The surface that this binder covered was largely helical, a patch of leucine, alanine and aromatic side chains with charged residues among and around them. It belonged to a Hypericibacter protein containing a nitrile hydratase beta subunit-like N-terminal domain. All structures and outcomes described here were computed, and none was measured in an experiment.

Target sequence: MSAAPDLQSLLASLPGDGEGPRFTAPWQARIFALVVALAEQGRFPWPEFQRRLIEEVARDGEDPAHYYECWLAAAERLVQELELAG

Starting minibinder, 64 residues: VAKSKKPSARERRRLRRKRILKELKEIVQRANKNGSVVFERINEVLREVFSPEELDFADLWLLQ

Predicted starting complex, target first:
Amino acid sequence: MSAAPDLQSLLASLPGDGEGPRFTAPWQARIFALVVALAEQGRFPWPEFQRRLIEEVARDGEDPAHYYECWLAAAERLVQELELAG
Amino acid sequence: VAKSKKPSARERRRLRRKRILKELKEIVQRANKNGSVVFERINEVLREVFSPEELDFADLWLLQ
């Protein structure tokens, strides 16, 4: 229940390598921040999100233009599976 | 402008994106009402990834 992500490590792993813009639209930053915040609150284990993100990226053909949509897909599944809506 | 008859794959991804973000926002708002600090943490993360000027357009959680 401890696997909250380290924000700095996550930022280093995003497309753009810290050199270019990490996000090209505000919604990308929102999904990033939502996922990080929910994981820190213990709403899901970070490895479960990471595993699904890797699957979505591979399924999508690793297209950088769709990277954050893969974040959306992974997050939606975990949120619904964990019944966060109450 | 005959593309309105059926959503393209790109438009379907956009609609899905909007739907998911709305759902996640509702979850965060519910947690915030229960004393969780998720909302505050979201803003902290956004400050890490945007410059201060960009953060002002950011009423960030409310921009959907």

The binder's first helix laid Ile20, Leu21, Leu24, Ile27 and Val28 across a nonpolar stretch that included target Trp27, Leu34, Leu38 and Leu72, while nearby arginines paired with target Glu69 and Glu76. Its second helix covered target Ala33 and Ala37, and its tail reached target Pro26 and Arg30. Each variant was compared with its parent, the best design up to that point.

The mutation L62M was flagged as probably neutral for predicted affinity. In the binder's tail, Leu62 had only grazed target Arg30, whereas methionine rested against it. The closer contact brought no evident benefit, and the parent was kept.

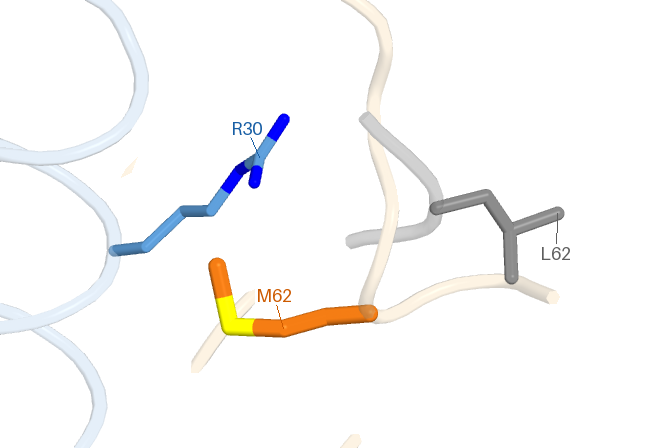
L62M beside target Arg30, with the old side chain in gray, the new one in orange and the target in blue. Dashes in these pictures mark polar contacts in a single prediction; the text goes by what most predictions agree on, which may be fewer bonds.

Edited by L21I and R41Y, the binder was predicted to bind about as strongly as its parent. In the first helix, Ile21 kept target Trp27 and Arg30 but gave up Ile31, Leu34 and Leu72. In the second, Tyr41 forfeited the salt bridge to target Glu40. A new contact between binder Lys25 and target Leu34 may have offset these losses. Neither mutation was retained.

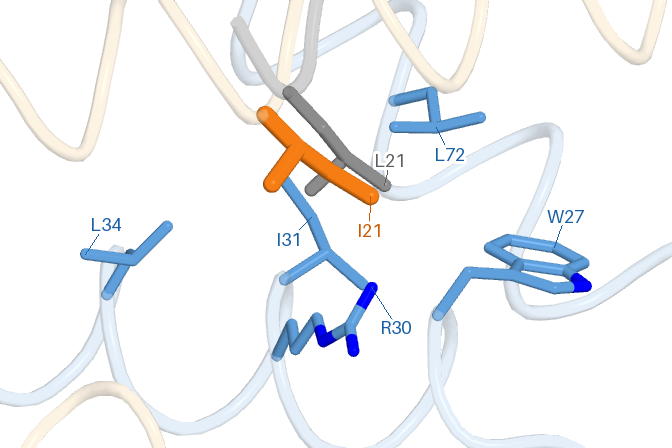
L21I among target Trp27, Arg30, Ile31, Leu34 and Leu72.

With V28T and V38F, modelled binding stayed put. Thr28, in the first helix, let go of target Leu38, while the larger Phe38, in the second, reached target Leu34 and Leu38 as well as Ala37 and Gln41. The binder shifted, apparently trading one set of contacts for another, and the parent stood.

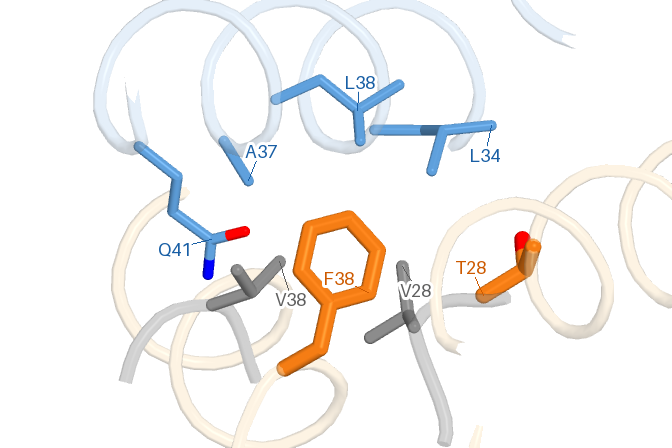
V38F and V28T with target Leu34, Ala37, Leu38 and Gln41.

L62E registered as making little difference to predicted affinity. The glutamate formed no lasting contact, although the leucine had brushed the positively charged target Arg30. A nearby opposite charge does not guarantee a salt bridge, and the mutation was dropped.

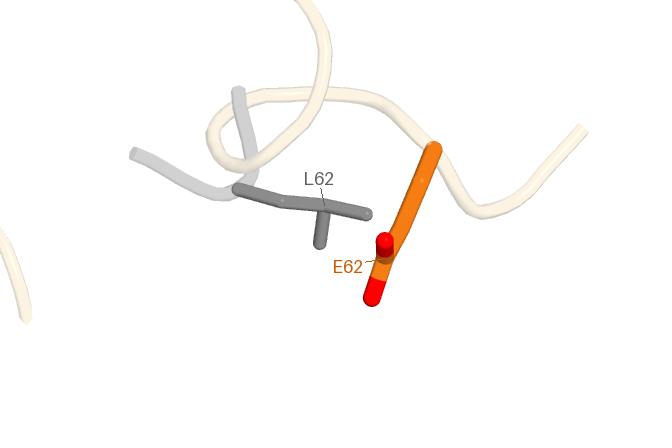
L62E, with no target residue near enough to draw.

Carrying L21Y, L24Y and R41I, the binder was expected to bind less strongly. It could not be placed reliably, so its contacts were unknown. Both leucines had lain against target Leu34, where bulkier, more polar tyrosines may not have fitted, and isoleucine could not replace the salt bridge to target Glu40. No single cause was isolated, and all three were discarded.

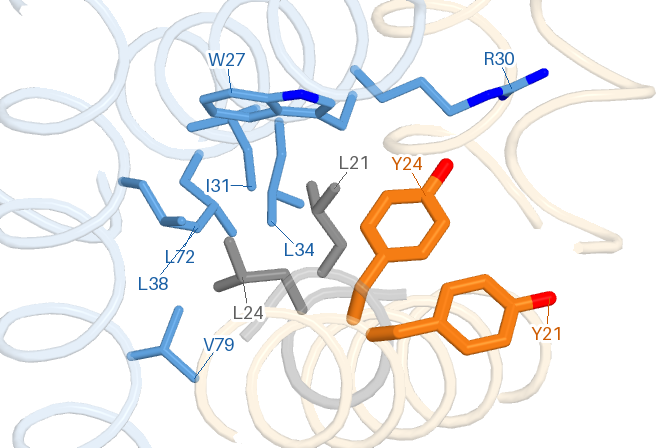
L24Y and L21Y with target Trp27, Ile31, Leu34, Leu38 and Leu72.

When S36D was made, computed binding held level. Ser36, in the second helix, had scarcely met target Gln41, and aspartate found no regular partner, which suggested a peripheral position. The starting design remained the parent.

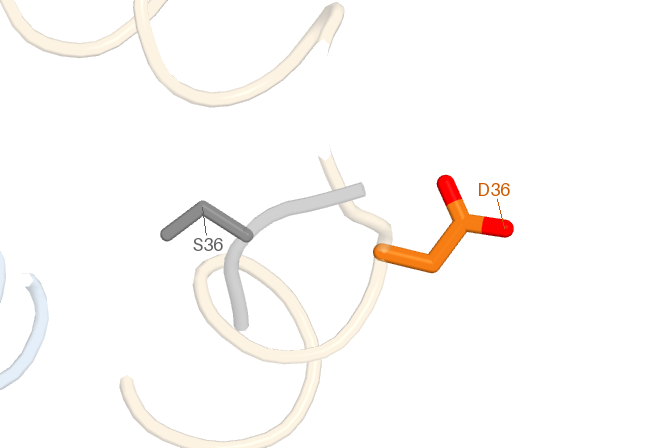
S36D, with no target residue close enough to show.

I20V with V49A was flagged for a gain in predicted affinity. Binder Val20 kept the isoleucine's partners, target Leu72 and Glu76. In the second helix, Ala49 left target Leu11, settled against Phe23 and made a backbone hydrogen bond to Arg22. The smaller side chain may have let the backbone approach, though neither mutation was tested alone. This variant became the parent.

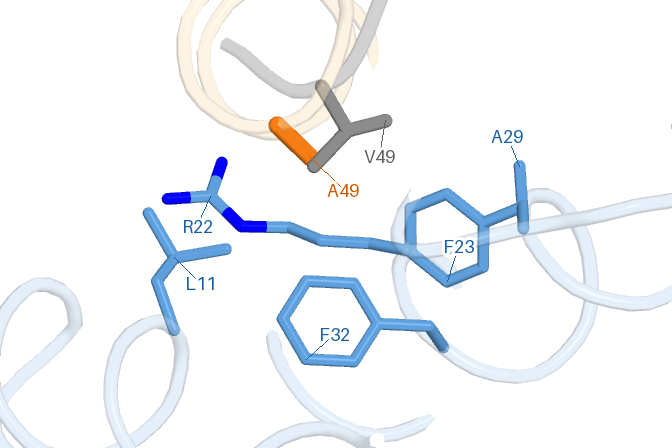
V49A with target Leu11, Arg22, Phe23, Ala29 and Phe32.

Given S4Y, N34G and F50L, the binder was predicted to hold the target more strongly. All three lay in loops. Positions 4 and 34 had no persistent target contact before or after, and Leu50 met target Phe23 and Ala29 as phenylalanine had. Elsewhere, binder Arg16 reached target Leu72, and binder Glu48 hydrogen-bonded to target Gln8. Contacts at the mutated sites did not explain the gain, but all three were carried forward.

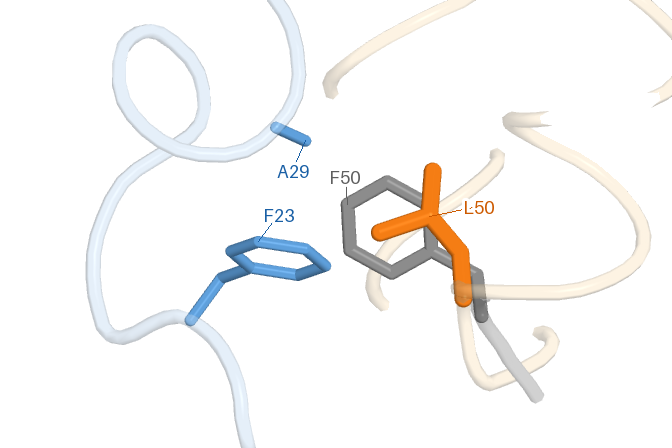
F50L beside target Phe23 and Ala29.

With A31S and I42A, modelled binding went up. Between the binder's helices, Ser31 replaced a simple contact with target Arg43 by a hydrogen bond. In the second helix, Ala42 lay against target Ala33, whereas isoleucine had met Ala37, which binder Val38 now covered. Small side chains facing each other can let helices sit closer, a plausible but unisolated contribution. Both mutations entered the parent.

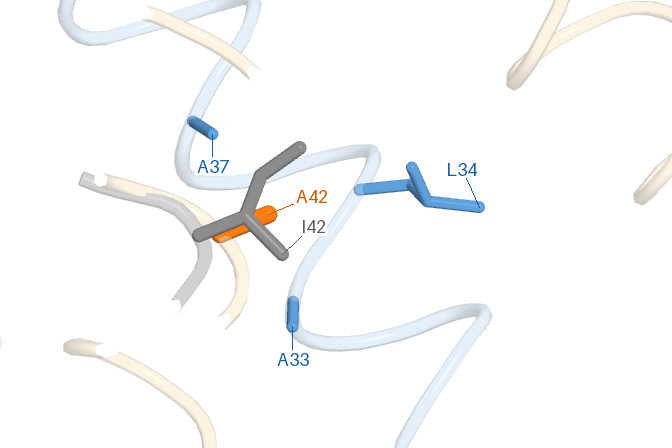
I42A facing target Ala33, Leu34 and Ala37.

V28D with L60A was marked as a loss in predicted affinity. Binder Val28 had rested on target Leu38, but aspartate only skimmed it and Arg43. In the tail, Ala60 preserved the backbone hydrogen bond to target Arg30. Placing a charge beside a leucine seemed the likelier cost, although the two effects were not separated. The parent was kept.

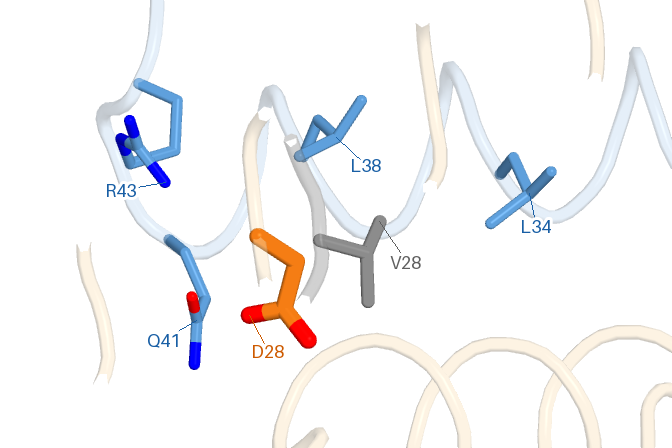
V28D near target Leu34, Leu38, Gln41 and Arg43.

Edited by L24A alone, the binder was expected to bind more weakly. Alanine still touched target Leu34, but binder Lys25 lost that residue, and binder Ile27 moved from target Leu38 and Leu84 to Leu82 and Glu83. The leucine's bulk probably filled this nonpolar stretch and kept its neighbors seated. Leu24 stayed.

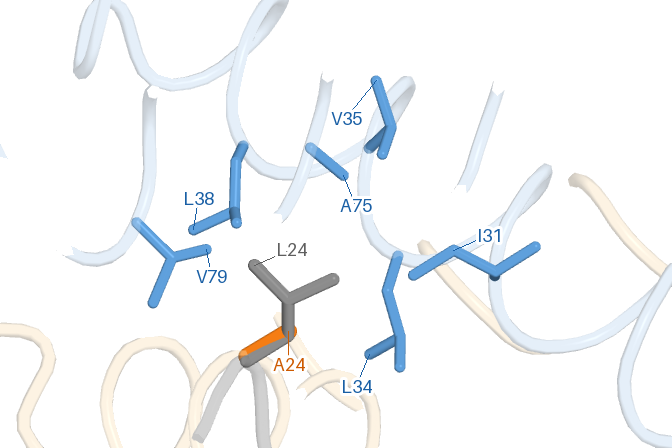
L24A among target Ile31, Leu34, Val35, Leu38, Ala75 and Val79.

When R13H, A42R and V45Y were made, computed binding fell sharply. In the first helix, His13 kept target Glu69 and added Trp27. In the second, Arg42 left target Ala33 for Glu40, and Tyr45 retained only target Leu7, losing Phe32, Ala33 and Val36. The binder shifted, and its Ala49 lost target Phe23. The two large side chains may have levered the second helix away. None of the three was retained.

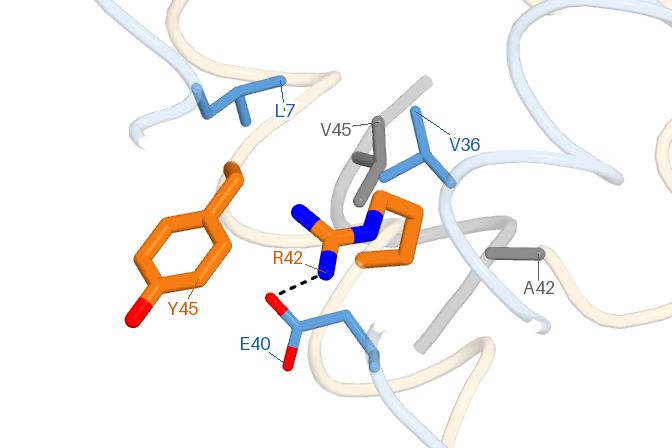
V45Y and A42R with target Leu7, Val36 and Glu40.

R41W with L63R was flagged for a large loss in predicted affinity. No trustworthy arrangement of the complex emerged. In the parent, Arg41 had paired with target Glu40, and Leu63 in the tail had covered target Arg30 and Leu34. Since an earlier variant had tolerated losing that salt bridge, the tryptophan's bulk or a new positive charge near target Arg30 seemed more plausible causes. The parent stood.

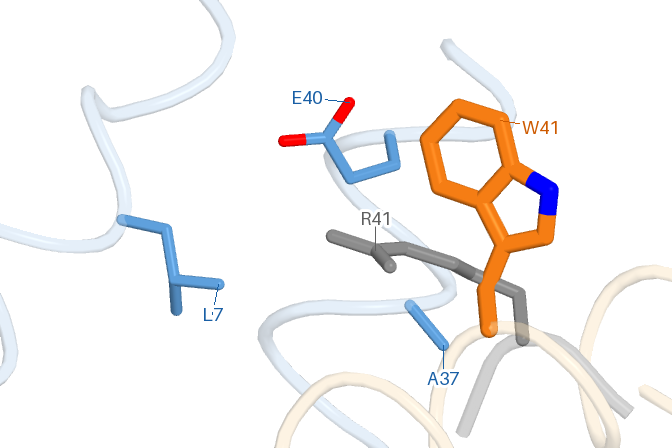
R41W near target Leu7, Ala37 and Glu40.

Bearing F57R, the binder was predicted to bind more strongly. This tail position had touched target Pro26 in the starting design, but neither the parent's phenylalanine nor the arginine had a stable partner, and binder Trp61 lost a backbone hydrogen bond to target Arg30. The contacts did not account for the gain, though an exposed site might prefer a charged side chain. The mutation was adopted.

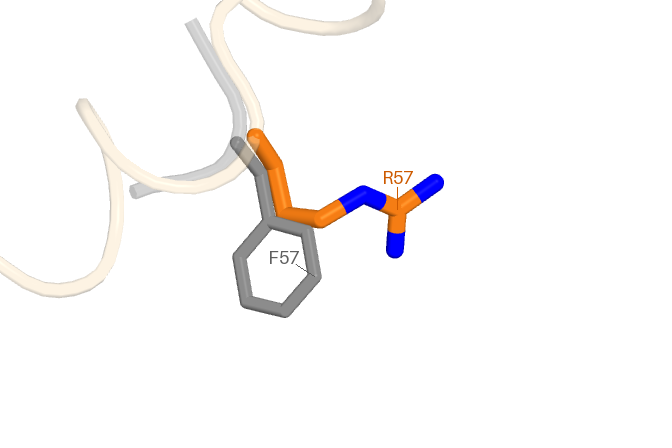
F57R, with no target residue within drawing distance.

With R17G, modelled binding went down. In the first helix, Arg17 had lain along target Trp27 and Leu72, which glycine hardly reached, and binder Ile27 also lost target Leu38, Leu84 and Ala85. Arginine's long hydrocarbon stem can serve as a packing surface, and glycine tends to loosen helices, so either effect could have contributed. Arg17 was kept.

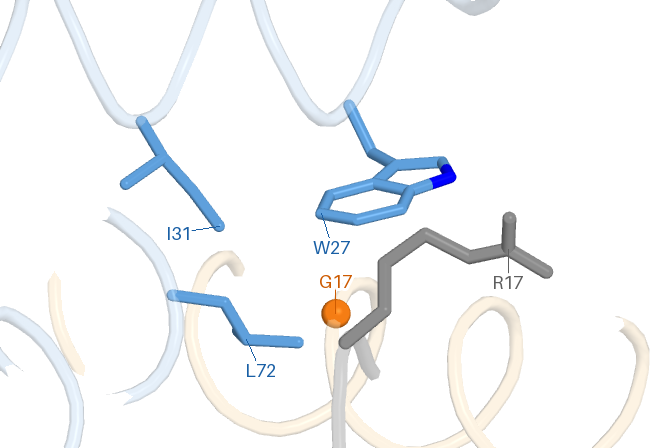
R17G beside target Trp27, Ile31 and Leu72.

L46I registered as a gain in predicted affinity. In the second helix, isoleucine kept target Ala29 and Ala33 and added Arg30. Binder Trp61 regained its backbone hydrogen bond to that arginine, although Ser31 lost its bond to target Arg43 and Leu50 left target Phe23. Branching nearer the backbone presumably suited this alanine-lined surface. The mutation was retained.

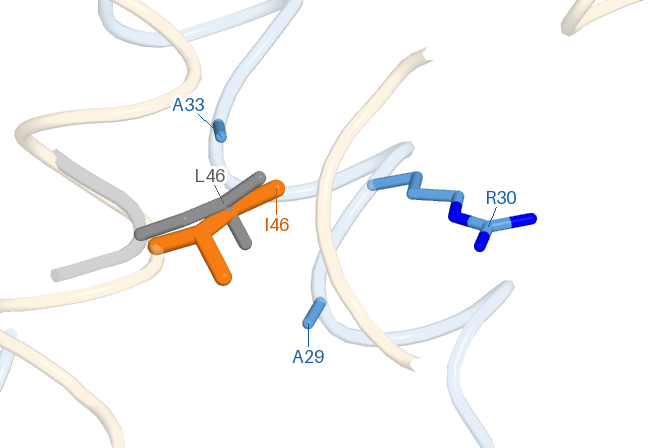
L46I against target Ala29, Arg30 and Ala33.

That variant was the best overall, combining S4Y, I20V, A31S, N34G, I42A, L46I, V49A, F50L and F57R. Its predicted binding was far better than that of the starting design, and its interface was modelled with confidence.

Final sequence: VAKYKKPSARERRRLRRKRVLKELKEIVQRSNKGGSVVFERANEVIREALSPEELDRADLWLLQ

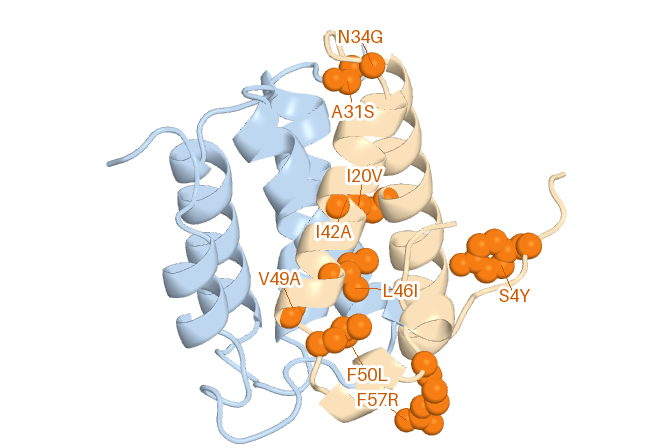
The final complex, with the target in pale blue, the binder in pale orange and the side chains that differ from the start as orange spheres.

The predictions favored a first helix with aliphatic side chains at binder positions 20, 21, 24, 27 and 28, covering target Trp27, Leu34, Leu38, Leu72 and Val79. Leucine was preferred to alanine at 24 and arginine to glycine at 17, while binder Arg16 and Arg19 paired with target Glu76. On the second helix they favored compact nonpolar residues: Ala42, Val45 and Ile46 around target Ala33, and Ala49 beside target Arg22 and Phe23. The preferred tail carried Arg57, offered backbone hydrogen bonds to target Arg30 and laid Leu63 on target Leu34. Binder positions 36 and 62 were indifferent to the mutations tried. The changes to avoid, on the evidence of combined mutations only, were tyrosines at 21 and 24, bulky residues at 42 and 45, tryptophan at 41, aspartate at 28 and arginine at 63.